Client: The target is the bacterial divalent-cation tolerance protein CutA: MKRQGSGGTRTGQRRRAIVVLVTAASERQADRIGRALVKSELAACVNILPGARSIFRWEGKLSQEREVLLIVKSRADLFGRLAAEVKRLHSYQVPEVIAVPISHGTADYLAWIQKTTHK

The starting antibody Fv is: VH: EVQLQESGPSLVKPSQTLSLTCSVTGDPEEAEELSWIRKFPGNKLEYMGYILHDGSTVYHPSLKSRISITRDTSKNQHYLQLSSVTTEDTATYYCANLRGDYWGEGTLVTVSA VL: DIVLTQSPATLSVTPGDSVSLSCRASQSVEVALHWYQQKSHESPRLLIKYADLRESGIPSRFSGSGSGTDFTLSINSVETEDFGMYFCQQSDKKPWTFGGGTKLEIK

Predicted complex (target, then binder):
């Protein structure tokens, strides 16, 4: 059985549902980002989880910050615009915005993501 | 939903300080972060600056020495002050939320002796 | 500062024509380019965000395209209510800037 070429599934993969992880400096910033993403139809849903501890190296020193995690459900083809909206609203110039594909989801929920995000 | 309305004097003398207020009605969260934009004669628009949720401001470099953007969240008002005005500051002044989907009606300010 | 150059400065058309308005950025703004309409005696109205995402309530005859430095606003079959000024605006690099505008007028 021959595999299908990537061109034949390109549009389906580009509209694939994704989970985007965003960190915000405060609950207030997270709330503003989450509301903006949903209102602009760049995201279907945003879960806001306070209490993240971020540990990282900065300028050679181990640093820690208290942050808020946003779990964002959206589409792969909207990721660039979603990231740009986060950048516009974030207090720092290089916000953490990364995504993973949703490998499995219930059919009704995945369809809802498609219906509630920008066509 | 939110409504934005600019208010302040329509005539200001050169060298004085231009002071405008943007009043927010409706959902205050829609306009907590707010921009001031002006439209010059000849239809040129300029972002003067904006204020973020944490109170920090970003100003146009050409205005940095003369501009102040502040807010009073208890009154749902934002304020613009532009010092040492000249006739080149004659423009229609707008406030708009940061996303740009809600704008005030604009107020014409003429700087003239 | 990022300079946005809009062309043409004025575009005279008959209702029913299809038109394209250009916005060129002096350096890449990625997709952070937005389009506004301003009719006489009105405040600006956001039409298109992030190059090609039409705002709610904006007619489908408006569409946007482009990325990086070259952007286009297209109006398919211009209607009489479409005449007015059109501005592009970038939000990628501070300070945020507007283009000089294109006036769409009746021929």
């Amino acid at each position: 059985m021959k595999r299908q070429g990537s061109g034949g599934t390109r549009t389906g993969q580009r509209r694939r549902a994704i989970v985007v992880l965003v960190t915000a400096a405060s609950e207030r910033q997270a709330d503003r980002i989450g509301r903006a993403l949903v209102k602009s139809e760049l995201a279907a849903c945003v879960n806001i989880l306070p209490g993240a501890r971020s540990i990282f190296r900065w300028e050679g020193k181990l640093s820690q910050e208290r942050e808020v995690l946003l779990i964002v459900k959206s589409r792969a083809d909207l990721f660039g615009r979603l990231a740009a909206e986060v950048k516009r609203l974030h207090s720092y110039q290089v916000p953490e915005v990364i995504a993973v594909p949703i490998s499995h989801g219930t059919a009704d929920y995945l369809a809802w993501i498609q219906k509630t995000t920008h066509k | 939903e939110v409504q934005l309305q600019e208010s302040g004097p329509s005539l200001v003398k050169p060298s004085q300080t231009l002071s405008l207020t943007c009043s927010v009605t409706g959902d205050p969260e829609e306009a907590e972060e707010l921009s001031w934009i002006r439209k010059f004669p000849g239809n040129k628009l300029e972002y003067m600056g904006y204020i973020l949720h944490d109170g920090s401001t970003v100003y146009h470099p050409s205005l940095k020495s003369r501009i102040s953007i502040t807010r009073d969240t208890s009154k749902n008002q934002h304020y613009l002050q532009l010092s040492s005005v000249t006739t080149e500051d004659t423009a229609t002044y707008y406030c708009a939320n940061l996303r740009g989907d809600y704008w005030g009606e604009g107020t014409l300010v003429t700087v003239s002796a | 500062d990022i300079v946005l150059t809009q062309s043409p400065a004025t575009l005279s058309v008959t209702p029913g024509d299809s038109v394209s308005l250009s916005c060129r950025a002096s350096q890449s703004v990625e997709v952070a380019l937005h389009w506004y309409q301003q009719k006489s005696h009105e405040s600006p109205r956001l039409l298109i965000k992030y190059a090609d995402l039409r705002e709610s309530g904006i007619p489908s005859r408006f569409s946007g395209s482009g990325s990086g430095t070259d952007f286009t606003l297209s109006i398919n079959s211009v209607e009489t209510e479409d005449f007015g000024m059109y501005f592009c605006q970038q939000s990628d690099k501070k300070p945020w800037t507007f283009g000089g505008g294109t006036k769409l007028e009746i021929k």

Consultant: The structures here are predictions, and every binding outcome is inferred from them rather than measured.

Client: Numbering sequentially along the antibody's heavy chain (HC) and light chain (LC), what does LC W96Y do?

Consultant: Predicted affinity increases greatly, and this design becomes the parent, the basis for further substitutions. Both rings at this CDR-L3 position rest against target R88. The gains are elsewhere: LC Y50 hydrogen-bonds to target R88, LC D92 makes a backbone hydrogen bond with target K87, and HC E33 meets target L89. The smaller ring may let its neighbours settle closer.

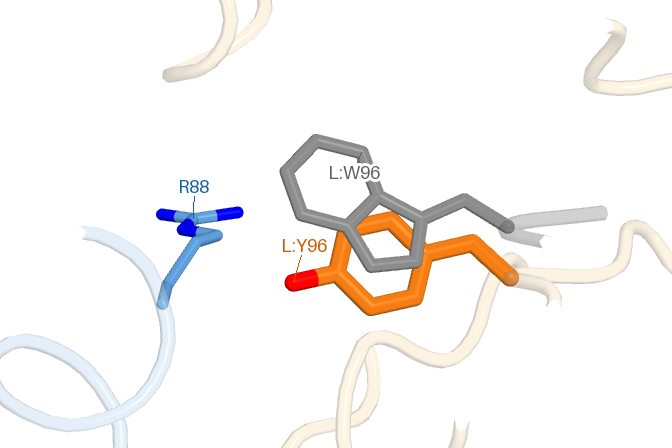
LC W96Y beside target R88, with the old side chain gray, the new one orange and the target blue. Dashes in these pictures mark polar contacts in a single prediction; the text goes by what most predictions agree on, which may be fewer bonds.

Client: What about HC E29I in CDR-H1?

Consultant: Predicted binding is essentially unchanged, so the parent stays. The salt bridge to target R35 becomes a packing contact, while the backbone hydrogen bond with target R32 survives. Lying against the arginine may compensate for the lost charge pair.

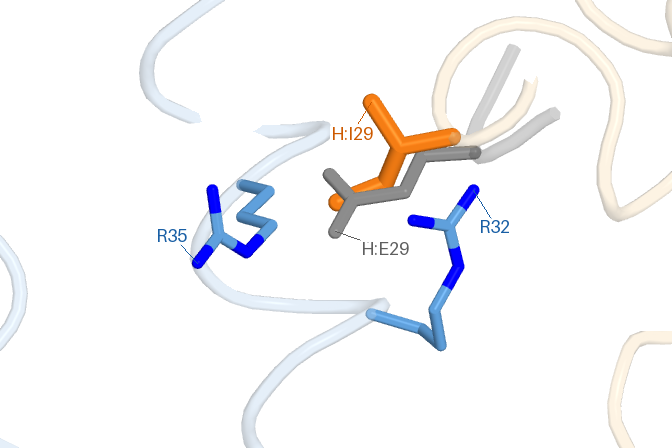
HC E29I with target R32 and R35.

Client: And LC D52F in CDR-L2?

Consultant: Predicted binding is much weaker, and aspartate is retained. It forms a salt bridge with target R81, whereas phenylalanine only leans against that residue. Here a bulky neutral ring appears to be a poor replacement for a compact negative charge.

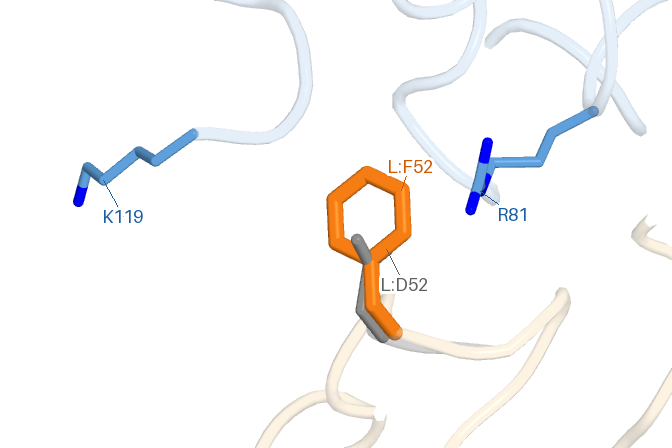
LC D52F with target R81 and K119.

Client: How does HC L98I in CDR-H3 fare?

Consultant: The modelled interaction is about as strong, so leucine stays. Both isomers sit against target R88, and isoleucine adds a backbone hydrogen bond to it. HC E29 also gains a salt bridge to target R32 but approaches the negative target D31, changes that may offset each other.

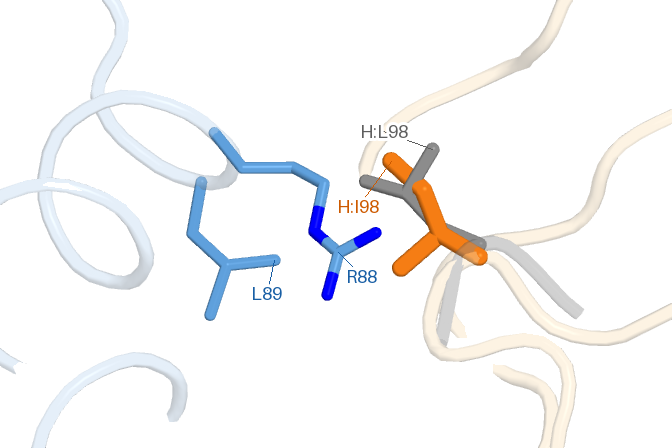
HC L98I with target R88 and L89.

Client: What happens with LC L53T in CDR-L2?

Consultant: Predicted affinity holds steady, and the parent is kept. Leucine lies against target R81 and H118, while threonine hydrogen-bonds to R81 alone. Elsewhere, contacts shift: HC E32, for example, gains a salt bridge to target R35 and loses one to R28. The exchanges seem to balance.

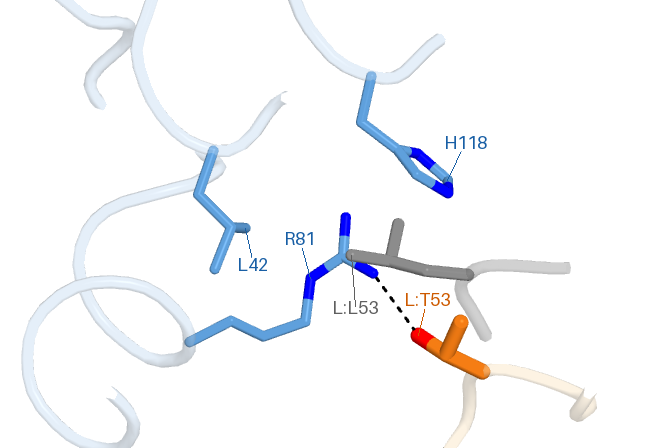
LC L53T with target L42, R81 and H118.

Client: And LC S91T in CDR-L3?

Consultant: Predicted binding is about the same, so serine remains. Either residue only grazes target R88, which suggests that the extra methyl group has little to engage.

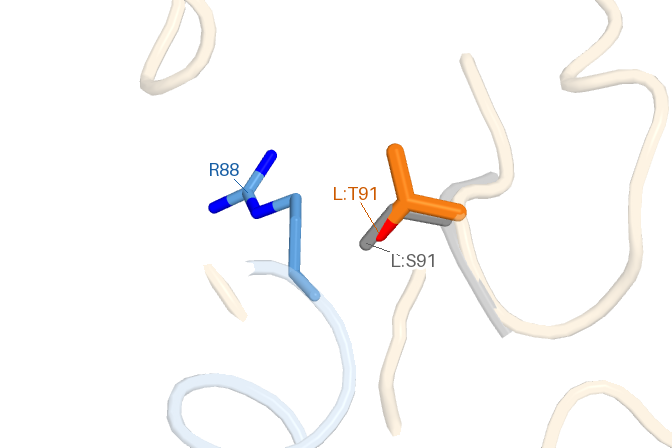
LC S91T with target R88.

Client: What about its neighbour, LC D92N?

Consultant: There is no appreciable change in predicted affinity, and the substitution is dropped. Asparagine keeps the backbone hydrogen bond with target K87 but gives up the salt bridge to it. That charge pair therefore looks dispensable.

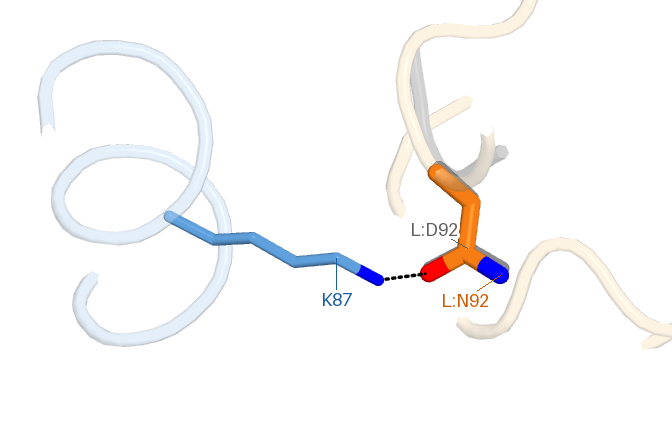
LC D92N with target K87.

Client: What does HC E33Q do in CDR-H1?

Consultant: It is predicted to diminish binding, so glutamate stays. Glutamate forms a salt bridge with target R32 and rests against target L89, while glutamine hardly reaches either. HC E29 also loses its backbone hydrogen bond with target R32. Since the side chains are similar in size, the charge probably holds this part of the loop against the target.

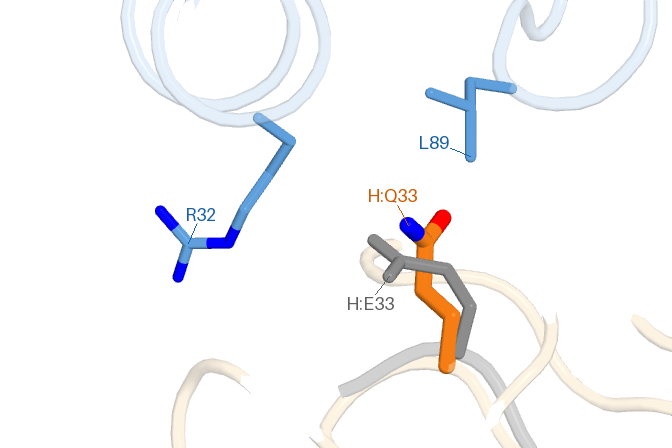
HC E33Q with target R32 and L89.

Client: And HC E32Y, next to it?

Consultant: Predicted binding is effectively unchanged, and the parent stands. Salt bridges to target R28 and R32 give way to a hydrogen bond and packing with R28. Framework residue HC R71 also no longer sits near the like-charged target R28, which may help offset the loss.

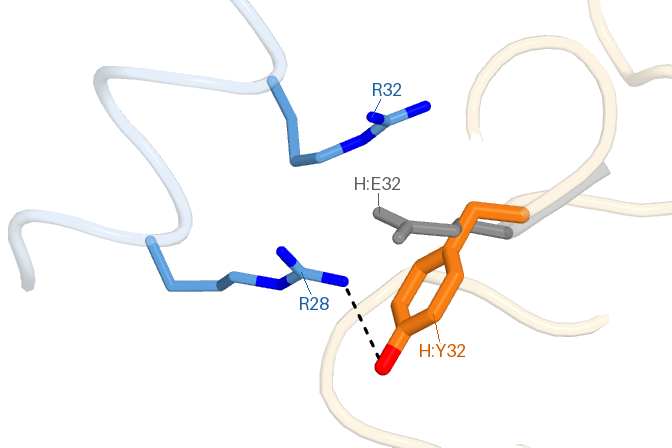
HC E32Y with target R28 and R32.

Client: How about HC R99L in CDR-H3?

Consultant: The modelled interaction gets stronger, making LC W96Y + HC R99L the parent. Arginine places a positive charge near target K39; leucine removes it and lies against target E85. HC E32 gains a salt bridge to target R35, and HC E33 and LC Y50 gain packing with target R32 and R88, respectively. Some contacts go, including the packing of HC L98 against target R88, but relief from repulsion plausibly outweighs them.

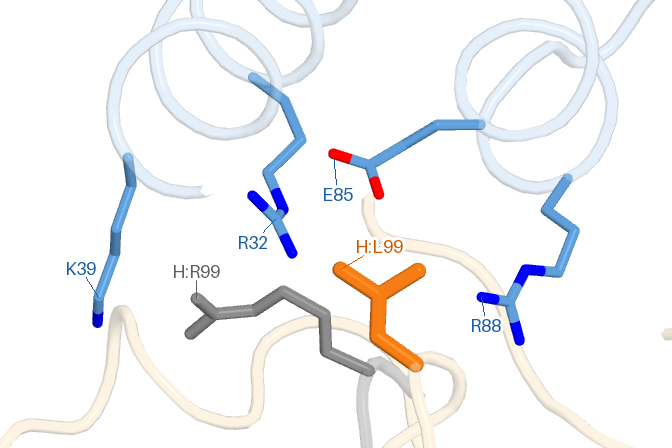
HC R99L with target R32, K39, E85 and R88.

Client: What does HC E29I do on this parent?

Consultant: Predicted affinity again stays level, so it is not adopted. Isoleucine now lies against target R32. Both HC position 29 and HC E32 lose salt bridges to target R35, while HC H53 gains a hydrogen bond to target Q29. Neither parent seems to need the charge of HC E29.

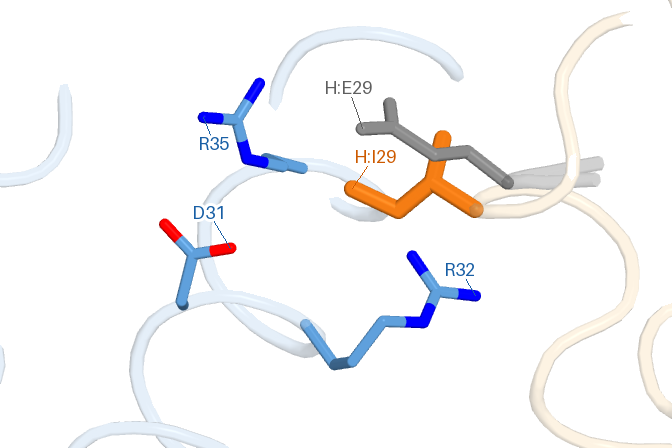
HC E29I with target D31, R32 and R35.

Client: And HC L52M in CDR-H2?

Consultant: The design matches the parent in predicted binding, and leucine is kept. The contact moves from target S91 to target L89. HC L99 gains contact with target R88, while HC E32 loses its salt bridge to target R32. Either hydrophobic side chain appears to fit.

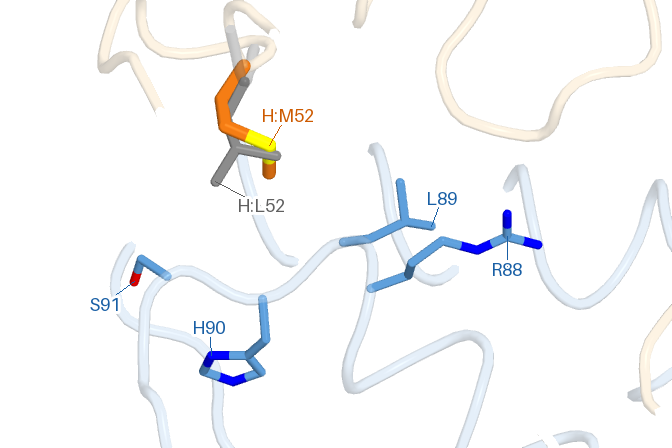
HC L52M with target R88, L89, H90 and S91.

Client: What about HC E33D in CDR-H1?

Consultant: Predicted binding is about equal, so the parent carries on. The shorter aspartate loses packing with target R32 and L89 but preserves the salt bridge to R32. Together with the glutamine result, this suggests that charge matters more than length here.

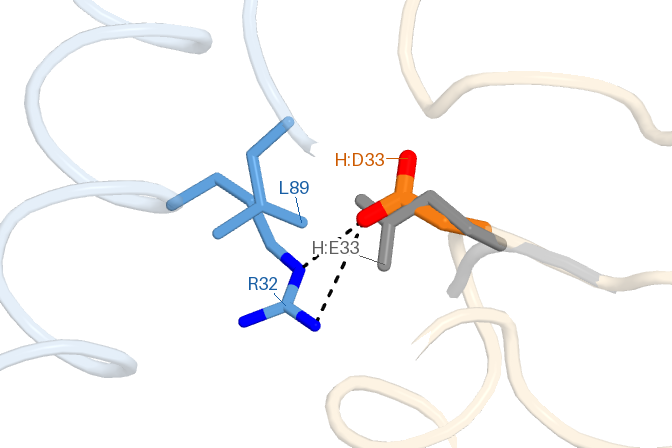
HC E33D with target R32 and L89.

Client: How does HC H53D in CDR-H2 turn out?

Consultant: Predicted affinity decreases, and histidine stays. It nestles against target Q29 and R32 and makes a backbone hydrogen bond with target R28, whereas aspartate scarcely contacts any of them. Even beside arginines, a short acid apparently cannot replace the ring's fit.

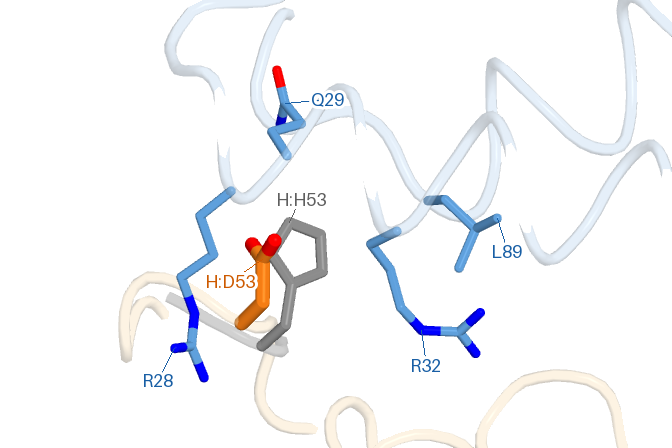
HC H53D with target R28, Q29, R32 and L89.

Client: And LC R54K in CDR-L2?

Consultant: The modelled interaction is much the same, so arginine remains. Both side chains are positive and only brush target H118, so the swap probably alters little at the interface.

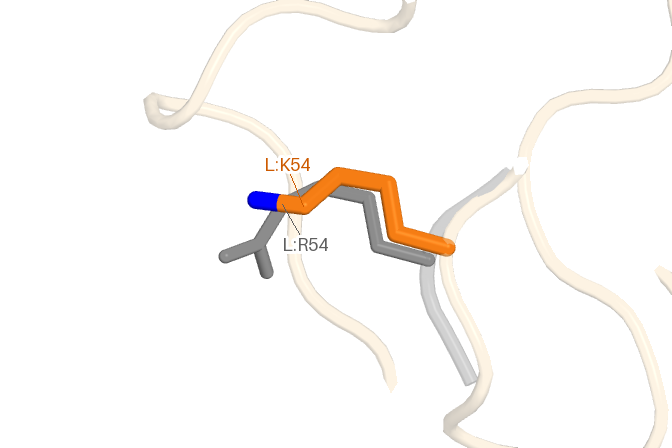
LC R54K, with no target residue near enough to draw.

Client: Which design is best overall?

Consultant: LC W96Y + HC R99L, with much stronger predicted binding than the start and a confidently modelled interface. Its sequence is: VH: EVQLQESGPSLVKPSQTLSLTCSVTGDPEEAEELSWIRKFPGNKLEYMGYILHDGSTVYHPSLKSRISITRDTSKNQHYLQLSSVTTEDTATYYCANLLGDYWGEGTLVTVSA VL: DIVLTQSPATLSVTPGDSVSLSCRASQSVEVALHWYQQKSHESPRLLIKYADLRESGIPSRFSGSGSGTDFTLSINSVETEDFGMYFCQQSDKKPYTFGGGTKLEIK

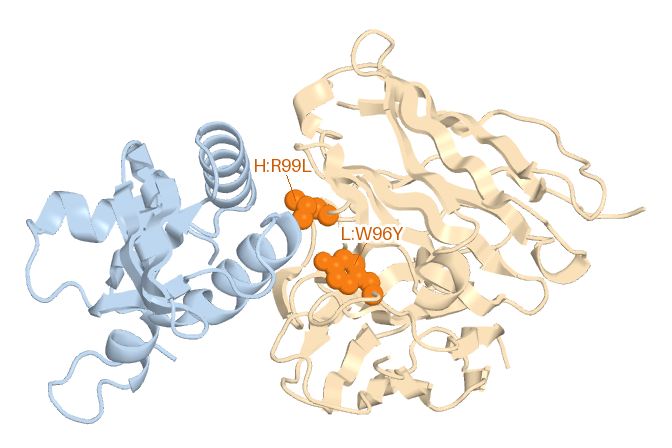
The whole final complex, with the target pale blue, the antibody pale orange, and the LC W96Y + HC R99L side chains as orange spheres.

Client: What does this target want from a binder?

Consultant: The site is largely helical and rich in arginine and lysine, and the predictions favor acids at particular places: aspartate at LC 52 facing target R81, and glutamate or aspartate at HC 33 facing target R32. The charges at HC 29, HC 32 and LC 92 appear individually replaceable.

They also favor tyrosine over tryptophan at LC 96 against target R88, leucine at HC 99 against target E85, and histidine at HC 53 against target Q29 and R32. LC Y50 looks central, spanning target R81, A84, E85 and R88, although no substitution tests it.

The predictions argue against a positive charge near target K39, phenylalanine at LC 52, neutralizing HC 33, and trading the HC H53 ring for an acid merely because the target surface is basic.